Target: Type-4 uracil-DNA glycosylase
Target sequence: MADWTSLENECLPCRKCSLGDTRTHVVFGTGSRTAEVMFIGEGPGENEDLQGEPFVGRAGKLLDDMLSIIGLDRKKNIYIANIVKCRPPGNRDPLNIEQDACVGYLQAQIALLKPKIIVFLGRISATRLIGGDFKITRDHGKWFERDGIQMTAIYHPAALLRDPRRRPETFVDLKAIQSKIRELCSHTYTD
Starting binder sequence: SRYNVPQMTLEQAIKVAEEIEKEPEEFSREEIRQFYVKIRAYYSILGTPELERLAEKLKYILGR

Here is the predicted structure of the unmutated complex.
Amino acid sequence: MADWTSLENECLPCRKCSLGDTRTHVVFGTGSRTAEVMFIGEGPGENEDLQGEPFVGRAGKLLDDMLSIIGLDRKKNIYIANIVKCRPPGNRDPLNIEQDACVGYLQAQIALLKPKIIVFLGRISATRLIGGDFKITRDHGKWFERDGIQMTAIYHPAALLRDPRRRPETFVDLKAIQSKIRELCSHTYTD
Amino acid sequence: SRYNVPQMTLEQAIKVAEEIEKEPEEFSREEIRQFYVKIRAYYSILGTPELERLAEKLKYILGR
């Protein structure tokens, strides 16, 4: 069984795809390694690449507000990771071949964390891991079960910055996530 | 403080923020800061004028 230290040591110098040639830092993930709730985004932006931390730019600041209204804190009771660990040039969407090369690290993180709940941030991560005919505009806030894990998706914070009309429905989704945490999780809210 | 700020509903957070606005001396600075952060987070999501006003008022009180 892999451990967190070995996984991180393998990931940080990774050059399995061309994104390794243009990144500044691998963005492995952050948060509690005992968290029951995992948030999964798409990939690093410019600030994330420079700092080596996920969700530290404008979208990350909005994510922190979204987390705080339901009693979550990136350092305390969740884990945050992305499908790809290296920044695509120009902040473009990651290509399928880049995702294919990188997703094994995320799968190992999920296996180590064993979360009760995964919340996908946006279309790309949700489509990849929920599968099927998932569409973010139709299926955000719906719940799916995969491998004993309860999964849902919300709009990516960057999309909420671009289109504020999606924020009220995202608030509803966040409240549903809070309820699901109270139902399934044993220590997320006991601090 | 006796508040479970992380778990508070919007309505609960607004009510206490209004109480802080009226009688700030009855609250510790840490309590006021916690409610400021909570109200600001709700404002980030909901964007209402009431939340904006409360966030600005709490920020002003903390800056005194």

Every structure and every effect described here is calculated from models of the interface; none is measured by experiment.

## Design 1: A41L

The first parent is the starting binder. Position 41 lies in the binder's second helix. What happens when its small alanine becomes leucine, which is larger and greasier?

Result: A41L is predicted to bind far more weakly, so the parent stays. In the parent, the binder's A41 sits against the target's D65. With leucine, the model finds no placement it can trust, so no new contact can be described. A likely reason is size: leucine needs more room beside D65 than alanine does, and its extra greasy surface gains nothing from a charged neighbor.

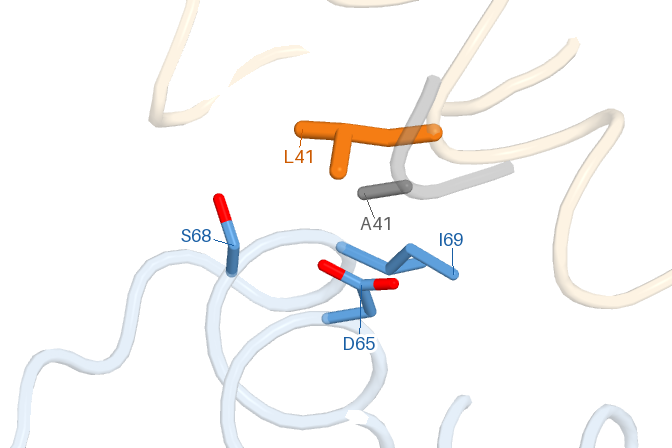
Close-up of A41L, with the old side chain in gray, the new one in orange and the target's D65, S68 and I69 in blue. In every panel, a dashed line is a polar contact in that particular model; a bond that most other predictions lack is treated as absent in the text.

## Design 2: Y42E

The next residue along the same helix is a tyrosine. Can a negatively charged glutamate take over from this large aromatic side chain?

Result: The change is predicted to be very harmful, and the parent is kept. The parent's Y42 rests against two greasy target residues, I69 and F171. The glutamate has no reliable modelled position. Its charge probably suits this greasy surface poorly, and it has no aromatic ring to offer in return.

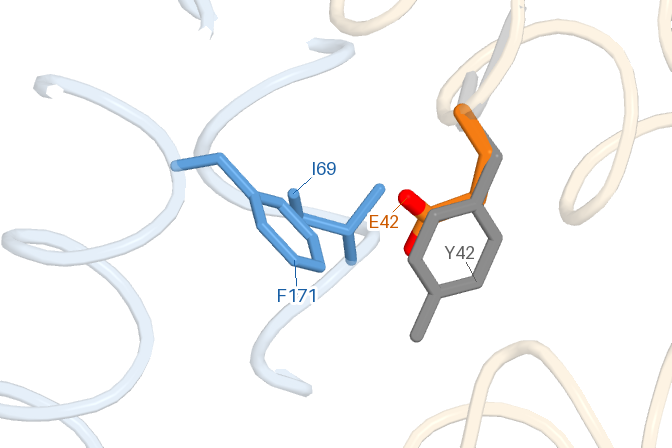
Close-up of Y42E laid onto the parent's pose, with the target's I69 and F171.

## Design 3: Q7R and I45L

Two changes arrive together. Q7, in a loop near the start of the binder, becomes a positively charged arginine, while I45, in the second helix, becomes leucine, a greasy side chain of the same size but different shape. Does the pair help?

Result: This design comes out behind in the prediction, and neither change is carried forward. In the parent, Q7 hydrogen-bonds to the target's R182 and lies against Y189, while I45 touches M66 and F171. Neither new side chain is placed with confidence. Arginine at position 7 may be repelled by R182, since both are positive, but the pair alone cannot show which change does the damage.

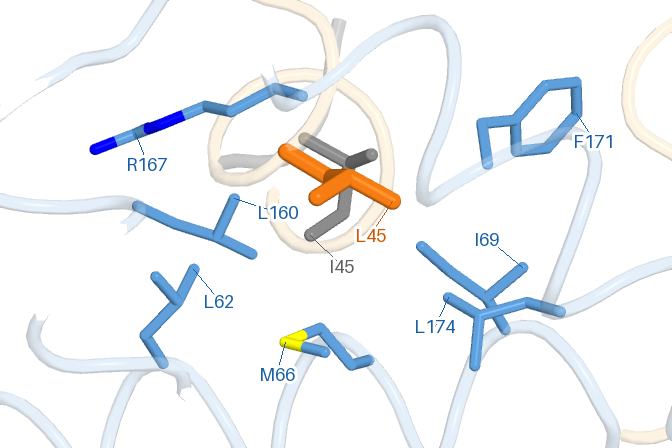
Close-up of I45L, with the target's L62, M66, I69, L160, R167, F171 and L174.

## Design 4: A41L and L46M

Here A41L returns, now joined by a change at L46, further along the helix. Methionine is also greasy, but longer and more flexible than leucine. Does it make a difference?

Result: The pair is predicted to diminish binding, so the parent remains as it was. A41 contacts the target's D65 and L46 contacts F171; the replacements have no dependable positions in the model. A41L already does badly by itself and may account for the loss. What L46M does alone stays unknown.

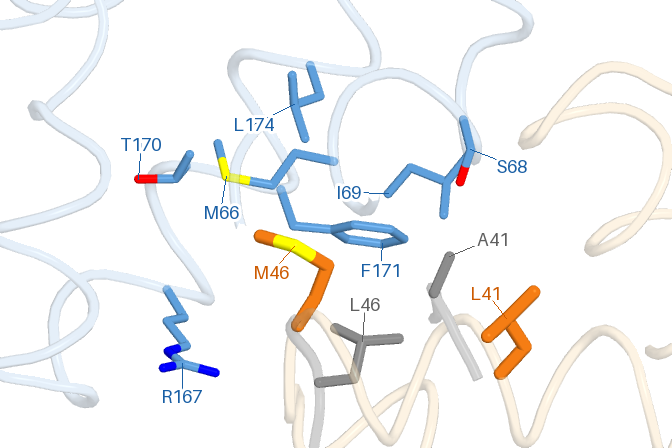
Close-up of L46M and A41L, with the target's M66, S68, I69, R167, T170, F171 and L174.

## Design 5: Y42I and L46I

Both positions now become isoleucine. The surface stays greasy, but Y42 loses its aromatic ring and L46 swaps one branched shape for another. Is greasiness enough?

Result: Apparently not, as the design is predicted to bind more weakly and the parent is retained. Y42 normally covers the target's I69 and F171, and L46 also meets F171. Neither isoleucine settles into a trustworthy pose. Losing the aromatic ring at 42 is a plausible cause, though the two changes cannot be separated here.

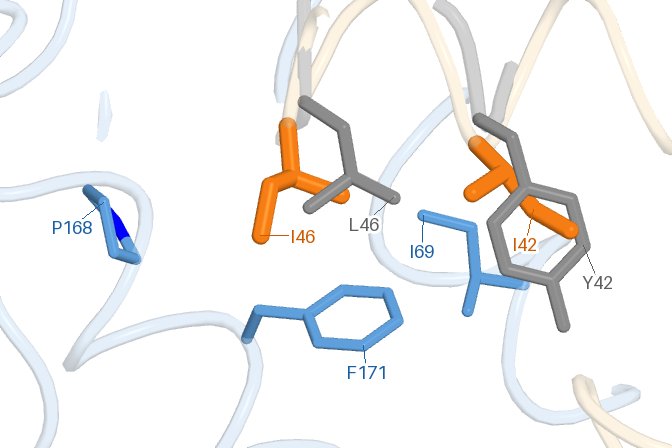
Close-up of Y42I and L46I, with the target's I69, P168 and F171.

## Design 6: S44R

S44 is a small polar residue in the second helix. What if it becomes arginine, which is long and positively charged?

Result: S44R is predicted to be harmful, and serine stays in the parent. That serine hydrogen-bonds to the target's D65 and sits against it, while the backbone at position 44 hydrogen-bonds to R167. The modelling gives no clear picture of the arginine. An opposite charge near D65 might look attractive, but the side chain is probably too bulky for a place that serine fills closely.

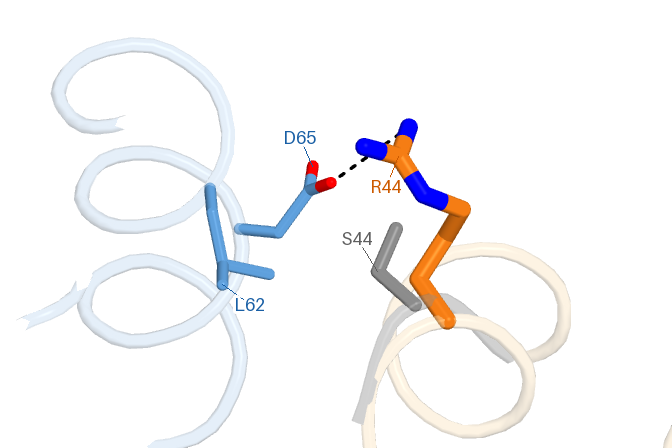
Close-up of S44R, with the target's L62 and D65.

## Design 7: P6V

P6 belongs to the loop near the start of the binder. Valine is similar in size and also greasy, but it lacks proline's rigid ring. Does that matter?

Result: The valine design comes out behind in the prediction, leaving the parent unchanged. P6 meets the target through a hydrogen bond between its own backbone and that of G71. With valine, the local structure is not predicted confidently. Proline's stiffness may help hold the loop in shape for this bond.

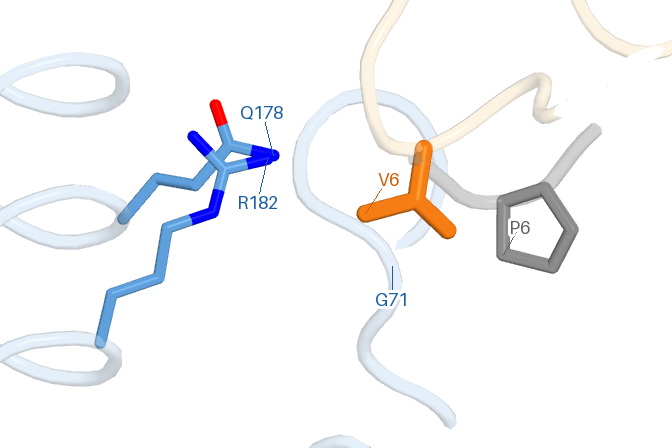
Close-up of P6V, with the target's G71, Q178 and R182.

## Design 8: A41Y

Position 41 is tested again, this time with tyrosine, a large aromatic side chain that also carries a polar group. Could it find a partner that leucine does not?

Result: A41Y is predicted to bind more weakly than the parent, which still has alanine here. The old contact is with the target's D65, and the tyrosine has no settled place in the model. As with leucine, the simplest explanation is that the side chain is too big for this spot.

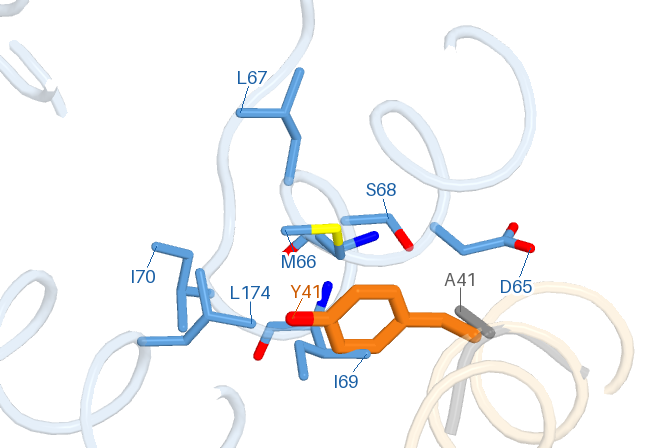
Close-up of A41Y laid onto the parent's pose, with the target's D65, M66, L67, S68, I69, I70 and L174.

## Design 9: Q7K and A41H

This design puts a positively charged lysine at loop position 7 and a histidine, a mid-sized polar ring, at helix position 41. How does the combination fare?

Result: Together the changes are predicted to be harmful, and neither is kept. Lost from the confident picture are Q7's contacts with the target's R182 and Y189 and A41's contact with D65. Lysine may be repelled by the positive R182, and histidine may be too large at 41. Either could explain the drop.

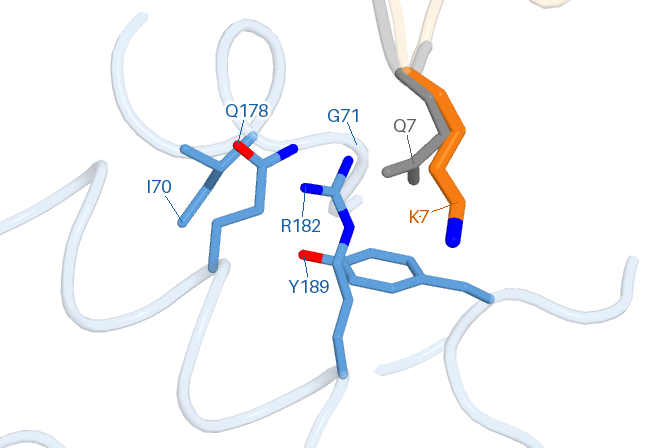
Close-up of Q7K laid onto the parent's pose, with the target's I70, G71, Q178, R182 and Y189.

## Design 10: L46N

L46 now changes alone, to asparagine, which is slightly smaller than it looks on paper and, above all, polar. Will the helix tolerate it?

Result: L46N is predicted to diminish binding strongly, so leucine remains in the parent. The parent's L46 lies against the target's F171, a greasy aromatic residue. The model cannot place the asparagine reliably. A polar side chain is probably a poor match for F171.

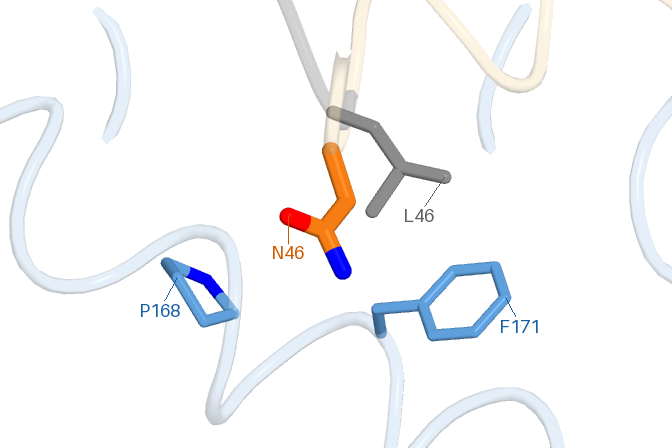
Close-up of L46N, with the target's P168 and F171.

## Design 11: Y42F

Phenylalanine keeps tyrosine's aromatic ring and removes only its hydroxyl group. Does position 42 need that hydroxyl?

Result: The change is predicted to be harmless, with binding about the same as before. It brings no gain, so Y42 stays in the parent. Phenylalanine keeps both contacts, with the target's I69 and F171. This suggests that the aromatic ring matters here and the hydroxyl contributes little.

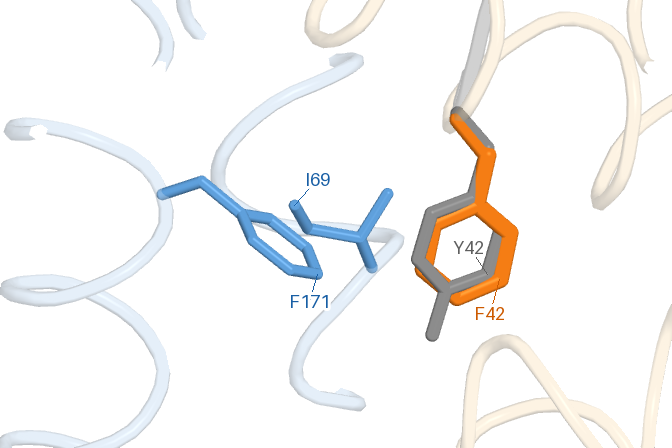
Close-up of Y42F, with the target's I69 and F171.

## Design 12: A41K

Lysine is long and positively charged, and the target's D65 is negative. Can attraction between charges make a larger side chain worthwhile at position 41?

Result: A41K is predicted to bind far more weakly, and the parent keeps its alanine. That alanine rests against D65, whereas the lysine has no believable modelled position. Any attraction to D65 does not seem to pay for the added length.

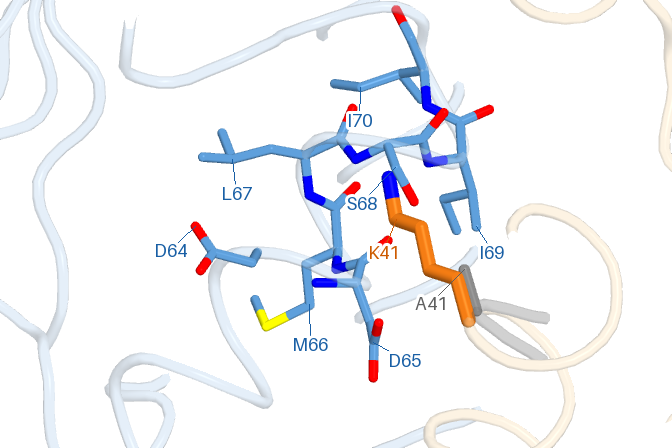
Close-up of A41K laid onto the parent's pose, with the target's D64, D65, M66, L67, S68, I69 and I70.

## Design 13: Q7L and A41G

Loop residue Q7 becomes greasy leucine, and A41 shrinks to glycine, which has no side chain beyond a hydrogen. What do these two do together?

Result: The design comes out ahead in the prediction and becomes the new parent, carrying both Q7L and A41G. L7 gives up the hydrogen bond to the target's R182 but still covers Y189. G41 keeps only slight contact with D65, S68 and I69. Nearby, the binder's R40 now forms a salt bridge with D65, and I45 gains contact with I69, while S44 loses its hydrogen bond to D65. The smaller residue at 41 may make room for R40, but the share owed to each change is not known.

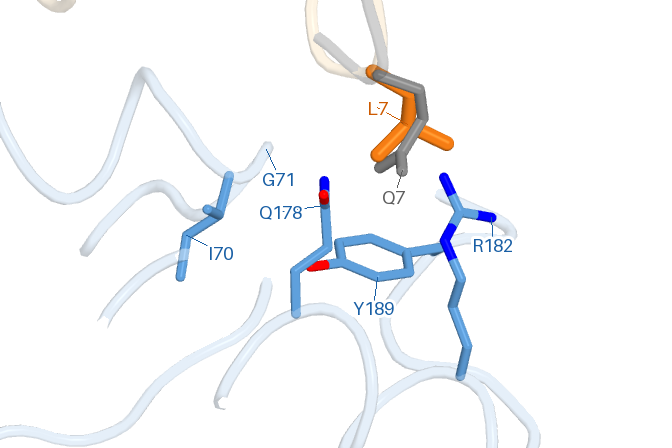
Close-up of Q7L, with the target's I70, G71, Q178, R182 and Y189.

## Design 14: L7N and L46F

Starting from the new parent, L7 becomes polar asparagine and L46 becomes phenylalanine, a larger aromatic residue. Is either position ready for this?

Result: The pair is predicted to be very harmful, and the parent keeps both leucines. L7 covers the target's Y189, and L46 meets F171. Neither replacement gets a confident placement. Asparagine offers Y189 less greasy surface, and phenylalanine may be too large beside F171, but the two effects cannot be told apart.

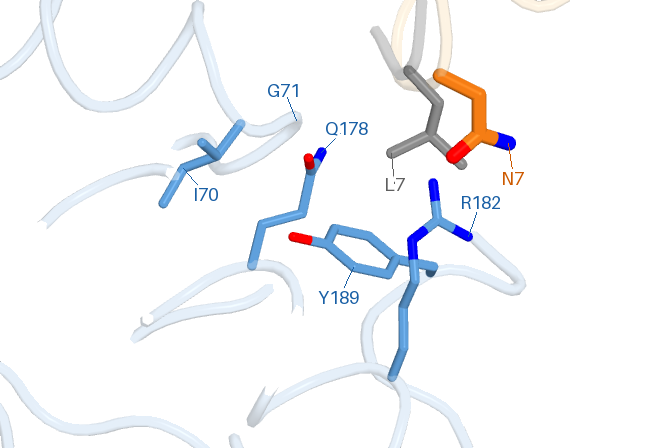
Close-up of L7N laid onto the parent's pose, with the target's I70, G71, Q178, R182 and Y189.

## Design 15: I45L

I45L comes back, this time alone and in a parent that has L7 and G41. Its earlier test was alongside Q7R. What does it do now?

Result: It is predicted to boost binding by a large margin, and L45 joins the parent. I45 already touches the target's I69, R167, T170 and F171; L45 keeps all four and adds M66. Leucine's shape probably covers this greasy patch more fully. The earlier setback may therefore owe more to Q7R, although the parent has also changed since then.

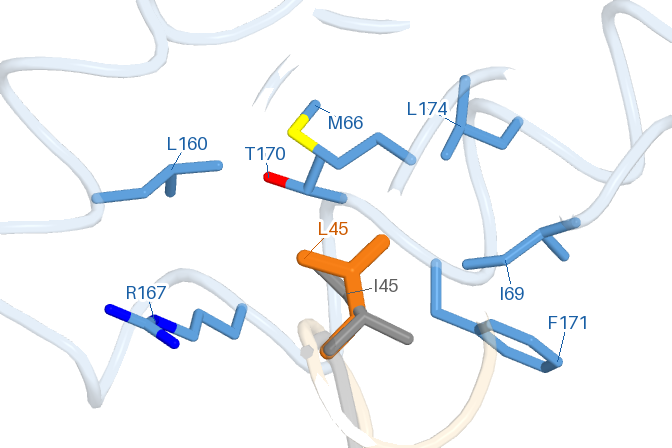
Close-up of I45L, with the target's M66, I69, L160, R167, T170, F171 and L174.

## Design 16: L46H

Histidine has a ring, but a polar one. Can it stand in for leucine at position 46?

Result: L46H is predicted to bind much more weakly, so the parent holds on to L46. The leucine's contact is with the target's F171, and no reliable pose emerges for the histidine. As with asparagine, polarity is the likely problem.

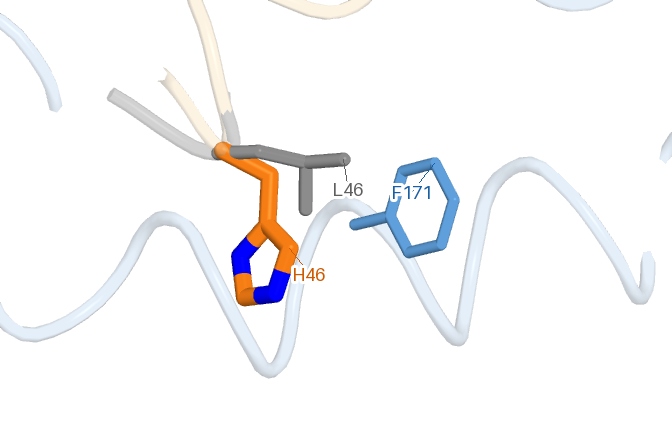
Close-up of L46H, with the target's F171.

## Design 17: E23N

E23 lies in a loop of the binder and has no steady contact with the target. Asparagine removes its negative charge. Can a change away from the interface matter?

Result: E23N is predicted to be helpful, and it is added to the parent. The asparagine has no steady target contact either, so the contacts do not explain the gain.

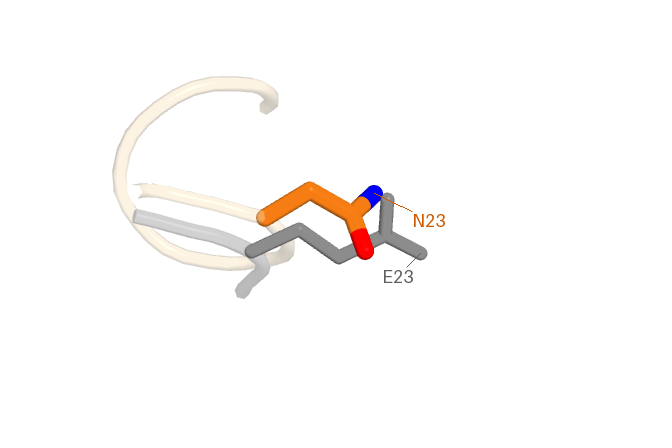
Close-up of E23N, with no target residue near enough to be drawn.

## The best design

The best design overall is the last parent, which carries Q7L, E23N, A41G and I45L. It is predicted to bind far more tightly than the starting binder.

Final binder sequence: SRYNVPLMTLEQAIKVAEEIEKNPEEFSREEIRQFYVKIRGYYSLLGTPELERLAEKLKYILGR

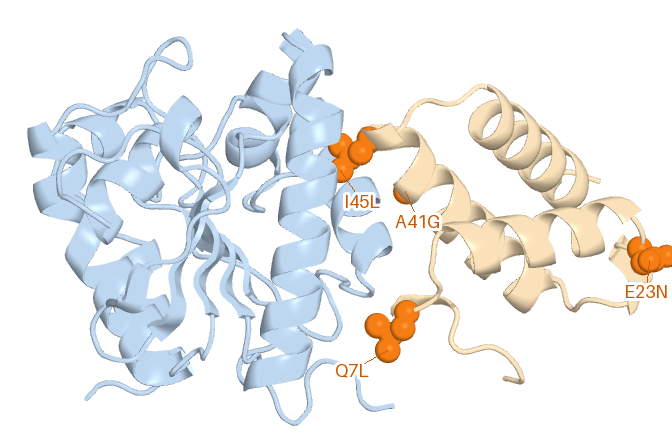
The whole final complex, with the target in pale blue, the binder in pale orange and the side chains that differ from the start as orange spheres.

## What this target wants from a binder

The predictions favor a greasy core on the binder's second helix. Position 45 does best as leucine, reaching the target's M66, I69, R167, T170 and F171. Position 46 also favors leucine against F171: asparagine and histidine both do badly alone, while methionine, isoleucine and phenylalanine are tried only in losing pairs. Position 42 wants an aromatic ring over I69 and F171, with or without a hydroxyl, and not a charge.

Around D65, small residues are favored. Every larger side chain tried at 41 falls behind, and glycine appears in a winning pair. Serine is preferred to arginine at 44, whose backbone also bonds to R167. R40 supplies the positive charge that pairs with D65.

In the loop, leucine at 7 suits Y189, though its benefit is never isolated; arginine, lysine and asparagine there appear only in losing pairs. P6 is worth keeping for its backbone bond to G71. The side chain of K38 bonds to the backbone of S68 and I69, and the backbone of V37 bonds to S68; neither residue is varied, so leaving them alone is the cautious choice.

The things to avoid are bulk at 41 and 44, and polar or charged groups facing F171. E23N is a reminder that a predicted gain can also come from outside the interface, without a clear reason.